A binder at this site on an SRPBCC family protein from Fluviicola has to reconcile two kinds of chemistry. The surface combines nonpolar side chains, on helices and strands, with lysines, an aspartate and glycines that offer little but backbone. Burying nonpolar surface is generally favourable, whereas burying a polar group costs it its water, which a partner must replace.

The target sequence is: MLLKTDSSPVNAPAQKVFEFLSDAANIEQLLPKDKISDFQSDEKGCSFKAQGGIVIPLIYSMKEPNTKIVMESGEKAPFSYTLSIILKETGSTCEGHLEFEAQINMFMKMMVEKPLTNLFGVMTKNLQKQFE

The starting antibody Fv is: VH: EVQLLESGGGLVQPGGSLRLSCAASGFPFNLFRMSWVRQAPGKGLEWVSAIDNRNGSTYYADSVKGRFTISRDNSKNTLYLQMNSLRAEDTAVYYCARHIFLFGTAFDLWGRGTLVTVSS VL: QSVLTQPPSVSAAPGQKVTISCSGSSSNGDGYLVSWYQQLPGTAPKLLIYDNDERPSGIPDRFSGSKSGTSATLGITGLQTGDEADYYCGTSDIKTDKSVFGGGTKLTVL

Here is the predicted structure of the unmutated complex.
Amino acid sequence: MLLKTDSSPVNAPAQKVFEFLSDAANIEQLLPKDKISDFQSDEKGCSFKAQGGIVIPLIYSMKEPNTKIVMESGEKAPFSYTLSIILKETGSTCEGHLEFEAQINMFMKMMVEKPLTNLFGVMTKNLQKQFE
Amino acid sequence: EVQLLESGGGLVQPGGSLRLSCAASGFPFNLFRMSWVRQAPGKGLEWVSAIDNRNGSTYYADSVKGRFTISRDNSKNTLYLQMNSLRAEDTAVYYCARHIFLFGTAFDLWGRGTLVTVSS
Amino acid sequence: QSVLTQPPSVSAAPGQKVTISCSGSSSNGDGYLVSWYQQLPGTAPKLLIYDNDERPSGIPDRFSGSKSGTSATLGITGLQTGDEADYYCGTSDIKTDKSVFGGGTKLTVL
């Protein structure tokens, strides 16, 4: 399964947004507070608890300066996935979008597609708000 | 196809014990938080207890804490409620309920319920 | 802590619109998410609305939800005699993982 968000403008240079996203503690500011709990972070990444007790880890696996951050599932995740944050410089500001890829069957795809699409929309909006 | 089926209800004396079971089918049970919700005759819904999918963290309403124990067996797709020190006010239909997957605070699948009557 | 308050009853004629209120005092202030359930006589509850205003698949759009501050509302348009049931609001506290229901509202279709 592959989900991509629309590109959204972020009122900051790509370098500043990249530095913000490269600190896992800052990912908490993007998450919907009314739908998650138990956020934890360290230098390797972060995790949080979704409703239903499901732990969602995001572990940094690749950082291309100012353009791309890739985070992966770990052993504790319910299924294997990657979440990529992609930045494109547009002058003195940038655009960002999210790409999510998971190795899941059709049943799981039907269950997660809408909740994950909504989550990524919230994360994109909160990223924009961070740099207003 | 996708369903929850409760069993184990019945008549029990005050101070007695009873164990409820809920058989799940048609969905990946081990991925969902599950709850018990009860309804006394002629009364509203009361949430009783919840259990997380993997680590088995448990949560209880104050009215049952210390007397009831929620558990699950993911290999059997079964949810349990052990009820001890039963009281007359525990008389209710007990529903097995599935929490919505990942995000949300709702119960999107319910069983038909099993009746527990606590009477001398 | 969390208490959801509903009117005990509401009534309206077939074809009319009715609203059912749910007022909260959640420890999370006005940030909690509300769900709504229909319980037809002799049956288990059925989810109508989640996350304040989302409809599950199979729920007709004449059922709607909204939330403003600590007050949530279920709206039902085009009332049918088959809508006569008890309606409950519910929420979960994301920090304590405890759930609560309102006291229920009996809808009579006259």

Antibody residues are marked HC (heavy chain) or LC (light chain) and numbered sequentially along each chain; unmarked residues belong to the target. All structures and changes in binding described here are computational predictions rather than observations.

## Design 1: HC 105

HC Thr105→Ser ranks higher than the starting antibody and becomes the running best. Both residues only graze target Gln51 from CDR-H3, so the contacts do not explain the gain. Serine keeps the hydroxyl while shedding a methyl group, which may let the loop settle more easily.

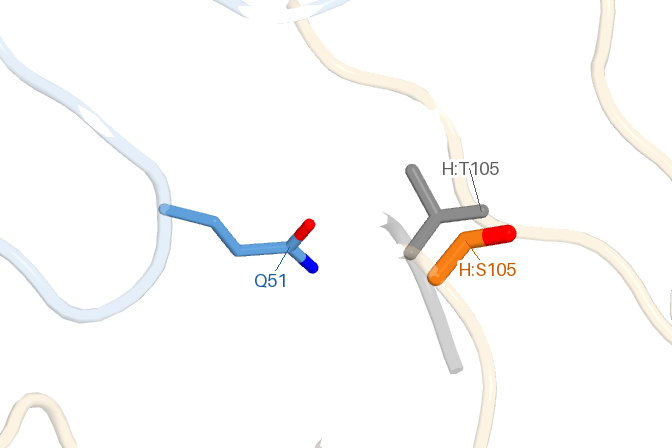
HC Thr105→Ser beside target Gln51, with the old side chain in gray, the new one in orange and the target in blue. Each close-up shows one of several predicted models, with close polar atoms joined by dashes; the discussion ignores those that don't recur across predictions.

## Design 2: HC 28 and LC 54

HC Pro28→Met with LC Glu54→Asp ranks far lower, and both are discarded. No reliable complex is predicted. The proline had no consistent target contact but may have stiffened CDR-H1, while the glutamate formed a salt bridge with Lys114 that a shorter aspartate might not reach. Either change could be responsible.

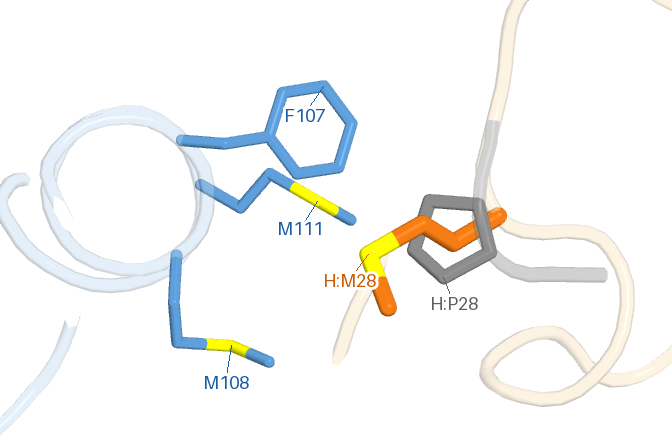
HC Pro28→Met with target Phe107, Met108 and Met111.

## Design 3: HC 31 and HC 104

Combining HC Leu31→Tyr and HC Gly104→Leu gives a much poorer predicted binder, again without a dependable pose. In the running best, the leucine rests on Met108 and the glycine backbone hydrogen-bonds to Gln51. Both substitutions add bulk at the interface, so crowding is a plausible cause.

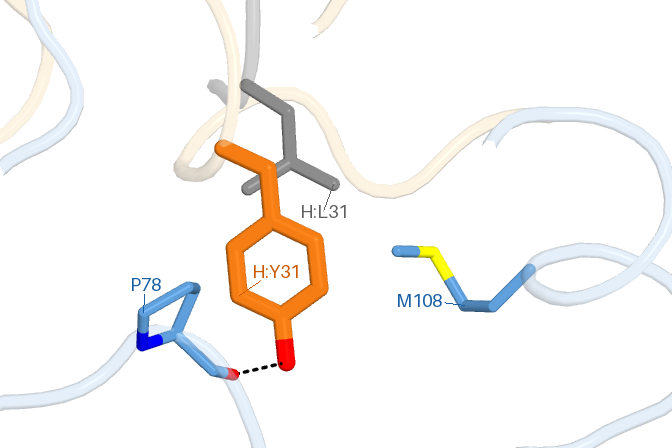
HC Leu31→Tyr with target Pro78 and Met108.

## Design 4: HC 33

With HC Arg33→Tyr, the antibody is expected to be a weaker binder. The arginine lies against Gly52, whereas the tyrosine meets Met106 and Met110 in a different binding pose. Aromatic rings pair well with methionine, but the shift suggests that the arginine helps to hold the original arrangement, and it is retained.

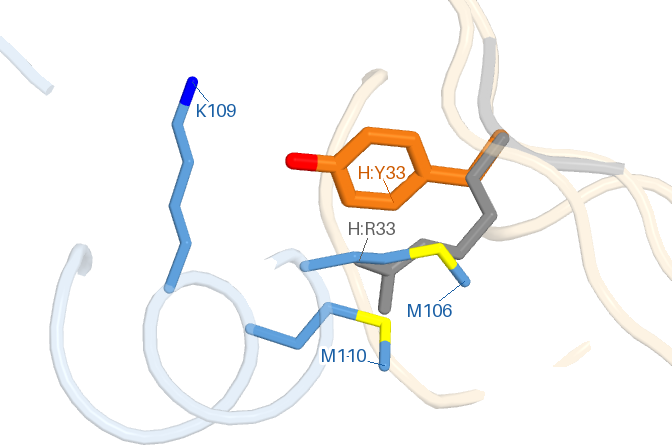
HC Arg33→Tyr with target Met106, Lys109 and Met110, the old binder laid onto the new pose.

## Design 5: HC 53 and LC 33

HC Asn53→Pro with LC Leu33→Asp is a much better predicted binder, and both substitutions are carried forward. The asparagine only brushed target residues 52 to 54, whereas proline packs against Gly53 and Ile54, and HC Phe27 gains contact with Phe107. In CDR-L1, nonpolar contact with Lys35 gives way to a salt bridge, although the new aspartate sits near the like-charged Asp34. Closer packing and charge pairing may both contribute, but their shares cannot be separated.

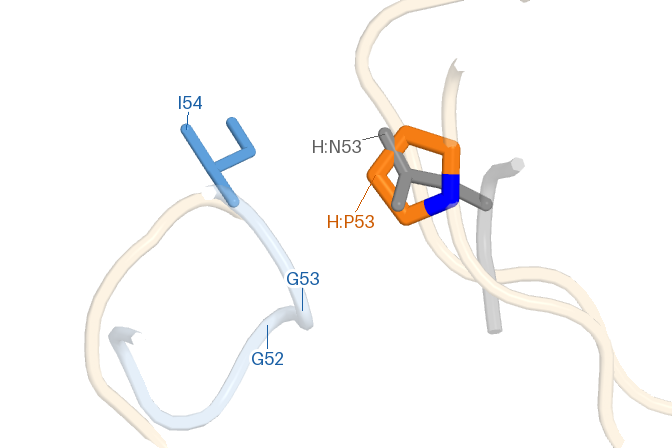
HC Asn53→Pro with target Gly52, Gly53 and Ile54.

## Design 6: HC 27 and LC 50

HC Phe27→Met with LC Tyr50→Gln ranks about level with the running best, which is kept. Methionine preserves only a trace of the packing against Phe107, and glutamine loses the framework tyrosine's faint contact with Lys114. HC Phe101 also leaves Ile54. That these losses cost so little suggests that neither replaced ring is essential.

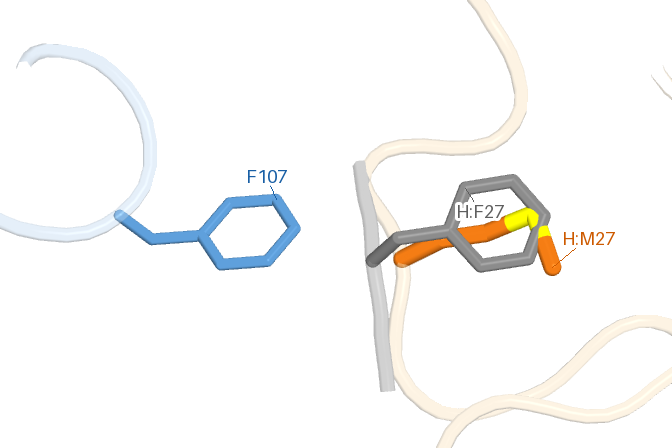
HC Phe27→Met beside target Phe107.

## Design 7: HC 33 and HC 105

The pair HC Arg33→Ser and HC Ser105→Gln ranks far lower, with no trustworthy pose. Despite the nearby positive charge of Lys49, the arginine in the running best hydrogen-bonds to the Gln51 backbone and covers Gly52, and serine is probably too short to do the same. This agrees with design 4, though the larger residue at HC 105, beside Gln51, may share the blame.

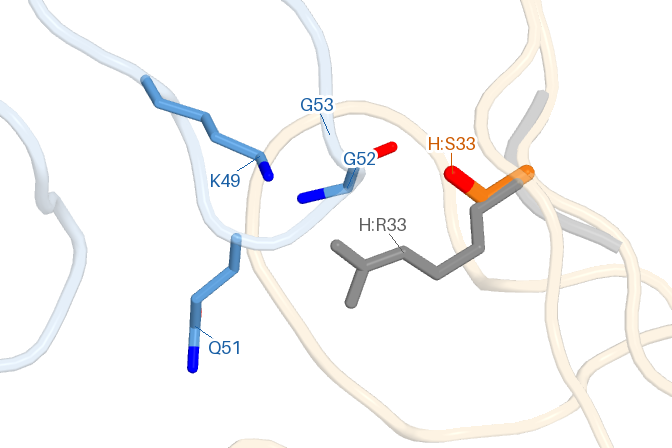
HC Arg33→Ser with target Lys49, Gln51, Gly52 and Gly53, the variant laid onto the earlier design's pose.

## Design 8: HC 28 and HC 53

An antibody carrying HC Pro28→Thr and HC Pro53→Glu is expected to be a much weaker binder. Threonine keeps Met108 but loses Phe107. Glutamate gives up Gly53, still touches Ile54 and adds hydrogen bonds to the backbone of Ile54 and Val55. Neighbouring CDR-H1 residues change partners, and HC Arg33 loses its bond to Gln51. The new hydrogen bonds apparently cannot offset this rearrangement, or perhaps the cost of desolvating a carboxylate.

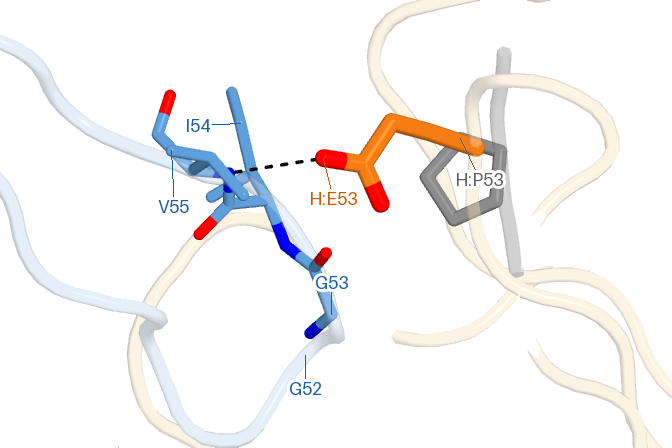
HC Pro53→Glu with target Gly52, Gly53, Ile54 and Val55.

## Design 9: HC 102

On its own, HC Leu102→Tyr makes a much poorer predicted binder. Leucine fits among Ala50, Ile54 and Leu116, with its backbone hydrogen-bonded to those of Gln51 and Gly52. Tyrosine lies against Ile54 and Ile56 and keeps only the Gly52 bond. Although HC Phe103 gains Pro115, the salt bridge from LC Asp51 to Lys35 breaks. The longer, polar-tipped ring probably fits this nonpolar recess badly and displaces the loop.

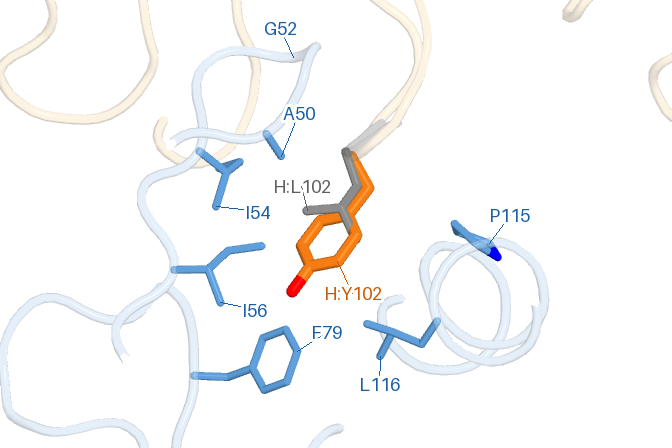
HC Leu102→Tyr with target residues including Ala50, Gly52, Ile54, Ile56 and Leu116.

## Design 10: HC 28 and HC 52

HC Pro28→Ile with HC Asp52→Glu falls far below the running best in rank. Isoleucine scarcely reaches Met108, where proline packed against both it and Phe107. Glutamate preserves the salt bridge to Lys49, yet HC Arg33 loses Gly52 and HC Phe101 loses Ile54. Keeping a charge pair is evidently not enough when the surrounding packing loosens, whichever substitution causes that.

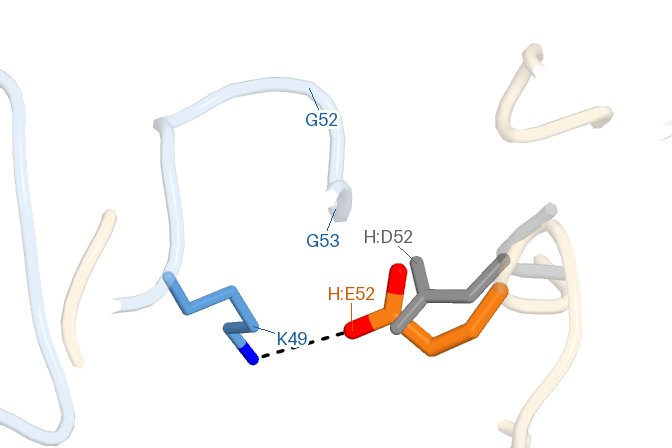
HC Asp52→Glu with target Lys49, Gly52 and Gly53.

## Design 11: HC 104 and LC 94

HC Gly104→Leu with LC Ile94→Phe ranks lower and is set aside. Like the glycine, leucine only skims Gln51, so its bulk adds little contact. The phenylalanine abandons Ile36 and Gln51 for Asp34, a charged and less natural partner for a nonpolar ring. HC Leu102 meanwhile trades Ala50 for Val112, suggesting a shift in CDR-H3.

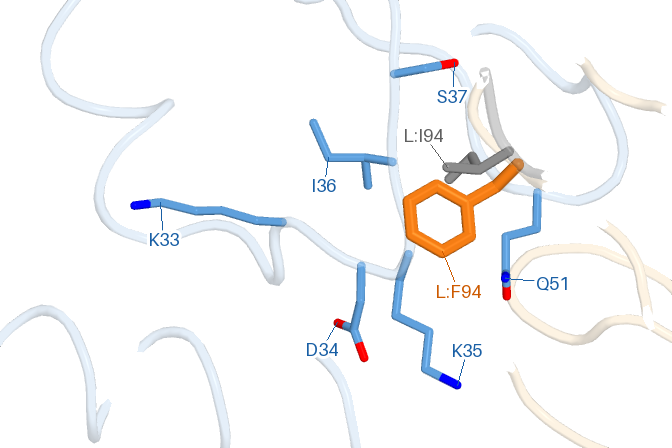
LC Ile94→Phe with target residues including Asp34, Lys35, Ile36 and Gln51.

## Design 12: HC 103 and LC 94

Together, HC Phe103→Leu and LC Ile94→Val give a poorer predicted binder. The phenylalanine spans Lys35, Phe48, Ala50 and Leu119, whereas leucine keeps only Leu119 and adds Pro115. Valine retains Ile36 and picks up Asp34 and Lys35, but loses Gln51. Both replacements stay nonpolar while shrinking, so less complete filling of the site is a likely explanation.

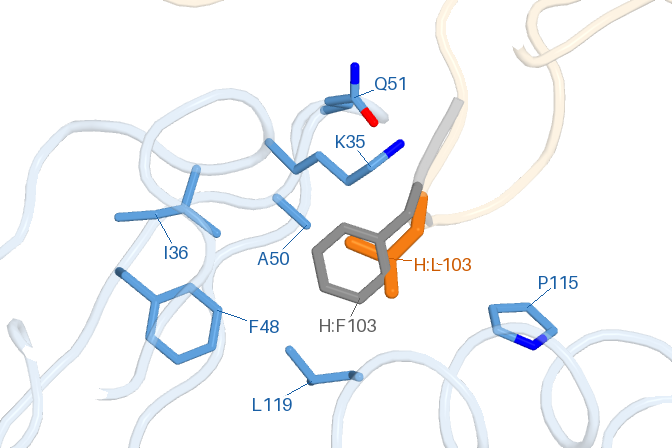
HC Phe103→Leu with target residues including Lys35, Phe48, Ala50, Pro115 and Leu119.

## Design 13: HC 31 and HC 54

The variant with HC Leu31→Asp and HC Arg54→Met is expected to be a weaker binder. Leucine's packing against Pro78 and Met108 dwindles to glancing contacts with Ile54 and Met108, as might be expected of a carboxylate on a nonpolar patch. Methionine forfeits the arginine's hydrogen bonds to the Lys76 and Ala77 backbone and hardly reaches Pro78. Each position thus loses an interaction with little in return.

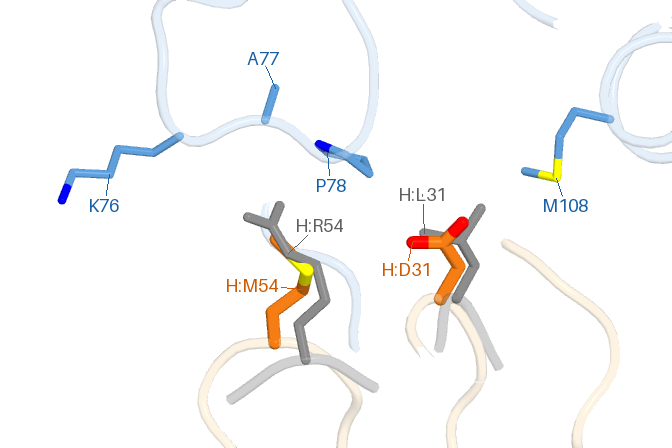
HC Leu31→Asp and HC Arg54→Met with target Lys76, Ala77, Pro78 and Met108.

## Design 14: HC 27 and HC 103

HC Phe27→Val with HC Phe103→Ala ranks far lower. Valine loses Phe107, and alanine exchanges all of the CDR-H3 ring's packing for a light touch on Gln51. Despite some gains elsewhere, HC Arg33, HC Phe101 and HC Leu102 each lose an interaction. Since design 6 tolerates a change at HC 27, the space left at HC 103 is the likelier cause, though it is not isolated.

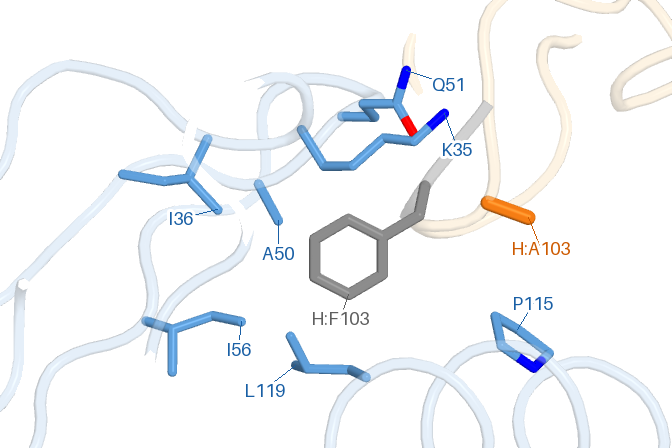
HC Phe103→Ala with target residues including Lys35, Ala50, Gln51 and Leu119.

## Design 15: HC 53 and LC 51

Introducing HC Pro53→His and LC Asp51→Tyr yields a much poorer predicted binder. Histidine keeps Ile54 but not Gly53, while tyrosine replaces the salt bridge to Lys35 with packing against Pro115. LC Glu54 gains packing against Lys114. The new contacts seem not to repay the loss of a charge pair and of proline's close fit.

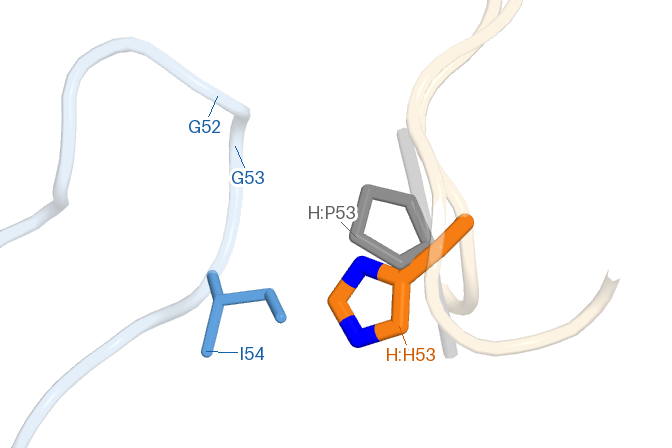
HC Pro53→His with target Gly52, Gly53 and Ile54.

## Design 16: HC 54 and HC 104

HC Arg54→Phe with HC Gly104→Asp is expected to be a stronger binder and becomes the running best. Phenylalanine exchanges the backbone hydrogen bonds at Lys76 and Ala77 for packing against Ile54 and Pro78, which methionine did not achieve in design 13. Aspartate forms a salt bridge to Lys35, where glycine merely grazed Gln51. HC Asp52 gains Gly53 and HC Phe103 gains Pro115, while HC Phe27 loses Phe107, HC Phe101 loses Met108, and the LC Glu54 bridge to Lys114 disappears. Both new residues suit their neighbours, and neither can be credited alone.

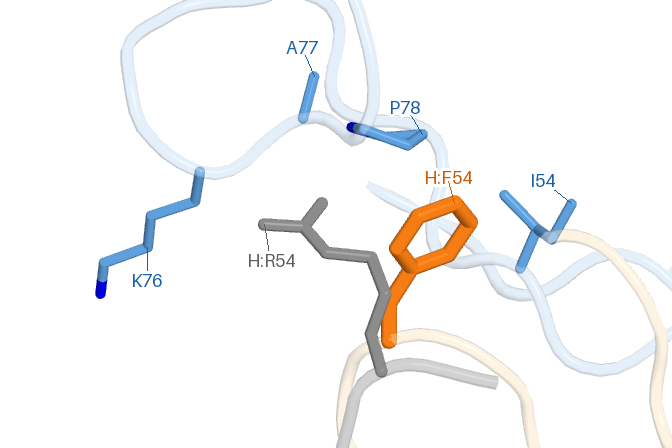
HC Arg54→Phe with target Ile54, Lys76, Ala77 and Pro78.

## What the predictions favour

Design 16 is the best overall, ranking far above the start with a confidently modelled interface. It carries HC Asn53→Pro, HC Arg54→Phe, HC Gly104→Asp, HC Thr105→Ser and LC Leu33→Asp.

Its sequence is: VH: EVQLLESGGGLVQPGGSLRLSCAASGFPFNLFRMSWVRQAPGKGLEWVSAIDPFNGSTYYADSVKGRFTISRDNSKNTLYLQMNSLRAEDTAVYYCARHIFLFDSAFDLWGRGTLVTVSS VL: QSVLTQPPSVSAAPGQKVTISCSGSSSNGDGYDVSWYQQLPGTAPKLLIYDNDERPSGIPDRFSGSKSGTSATLGITGLQTGDEADYYCGTSDIKTDKSVFGGGTKLTVL

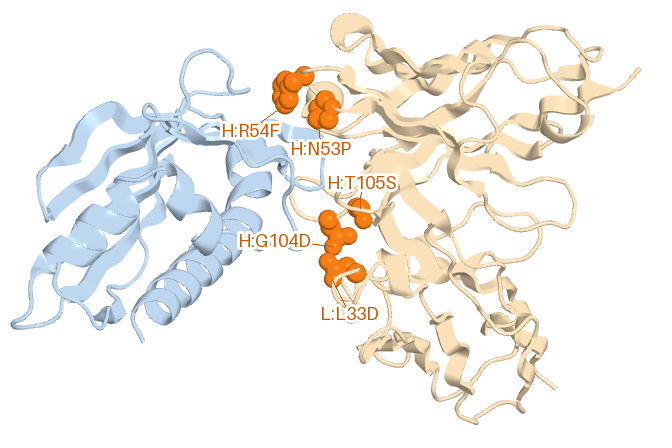
The whole final complex, with the target in pale blue, the binder in pale orange and the side chains that differ from the start as orange spheres.

The predictions favour a nonpolar CDR-H3 core of closely matched size. HC Phe101 covers Ile54, Met111 and Val112, HC Leu102 packs against Ala50 and Ile54 while pairing its backbone with Gln51 and Gly52, and HC Phe103 reaches Lys35, Ala50, Pro115 and Leu119. Around this core, the preferred designs have proline at HC 53 and an aromatic ring at HC 54 over the Gly53, Ile54 and Pro78 patch, leucine at HC 31 against Met108, isoleucine at LC 94 against Ile36 and Gln51, and a small serine at HC 105.

Among polar contacts, they favour carboxylates around target Lys35, supplied by HC Asp104, LC Asp33 and LC Asp51, and arginine at HC 33 to reach the Gln51 backbone. HC Tyr59 and LC Asp97 engage Lys49 but are untested, while the Phe107 contact and the Lys114 salt bridge appear dispensable.

The clearest changes to avoid are tyrosines at HC 102 and HC 33, each tested alone. Paired substitutions argue, less firmly, against shrinking HC 103, replacing the prolines at HC 28 and HC 53, placing a charge at HC 31, or removing a carboxylate that serves target Lys35.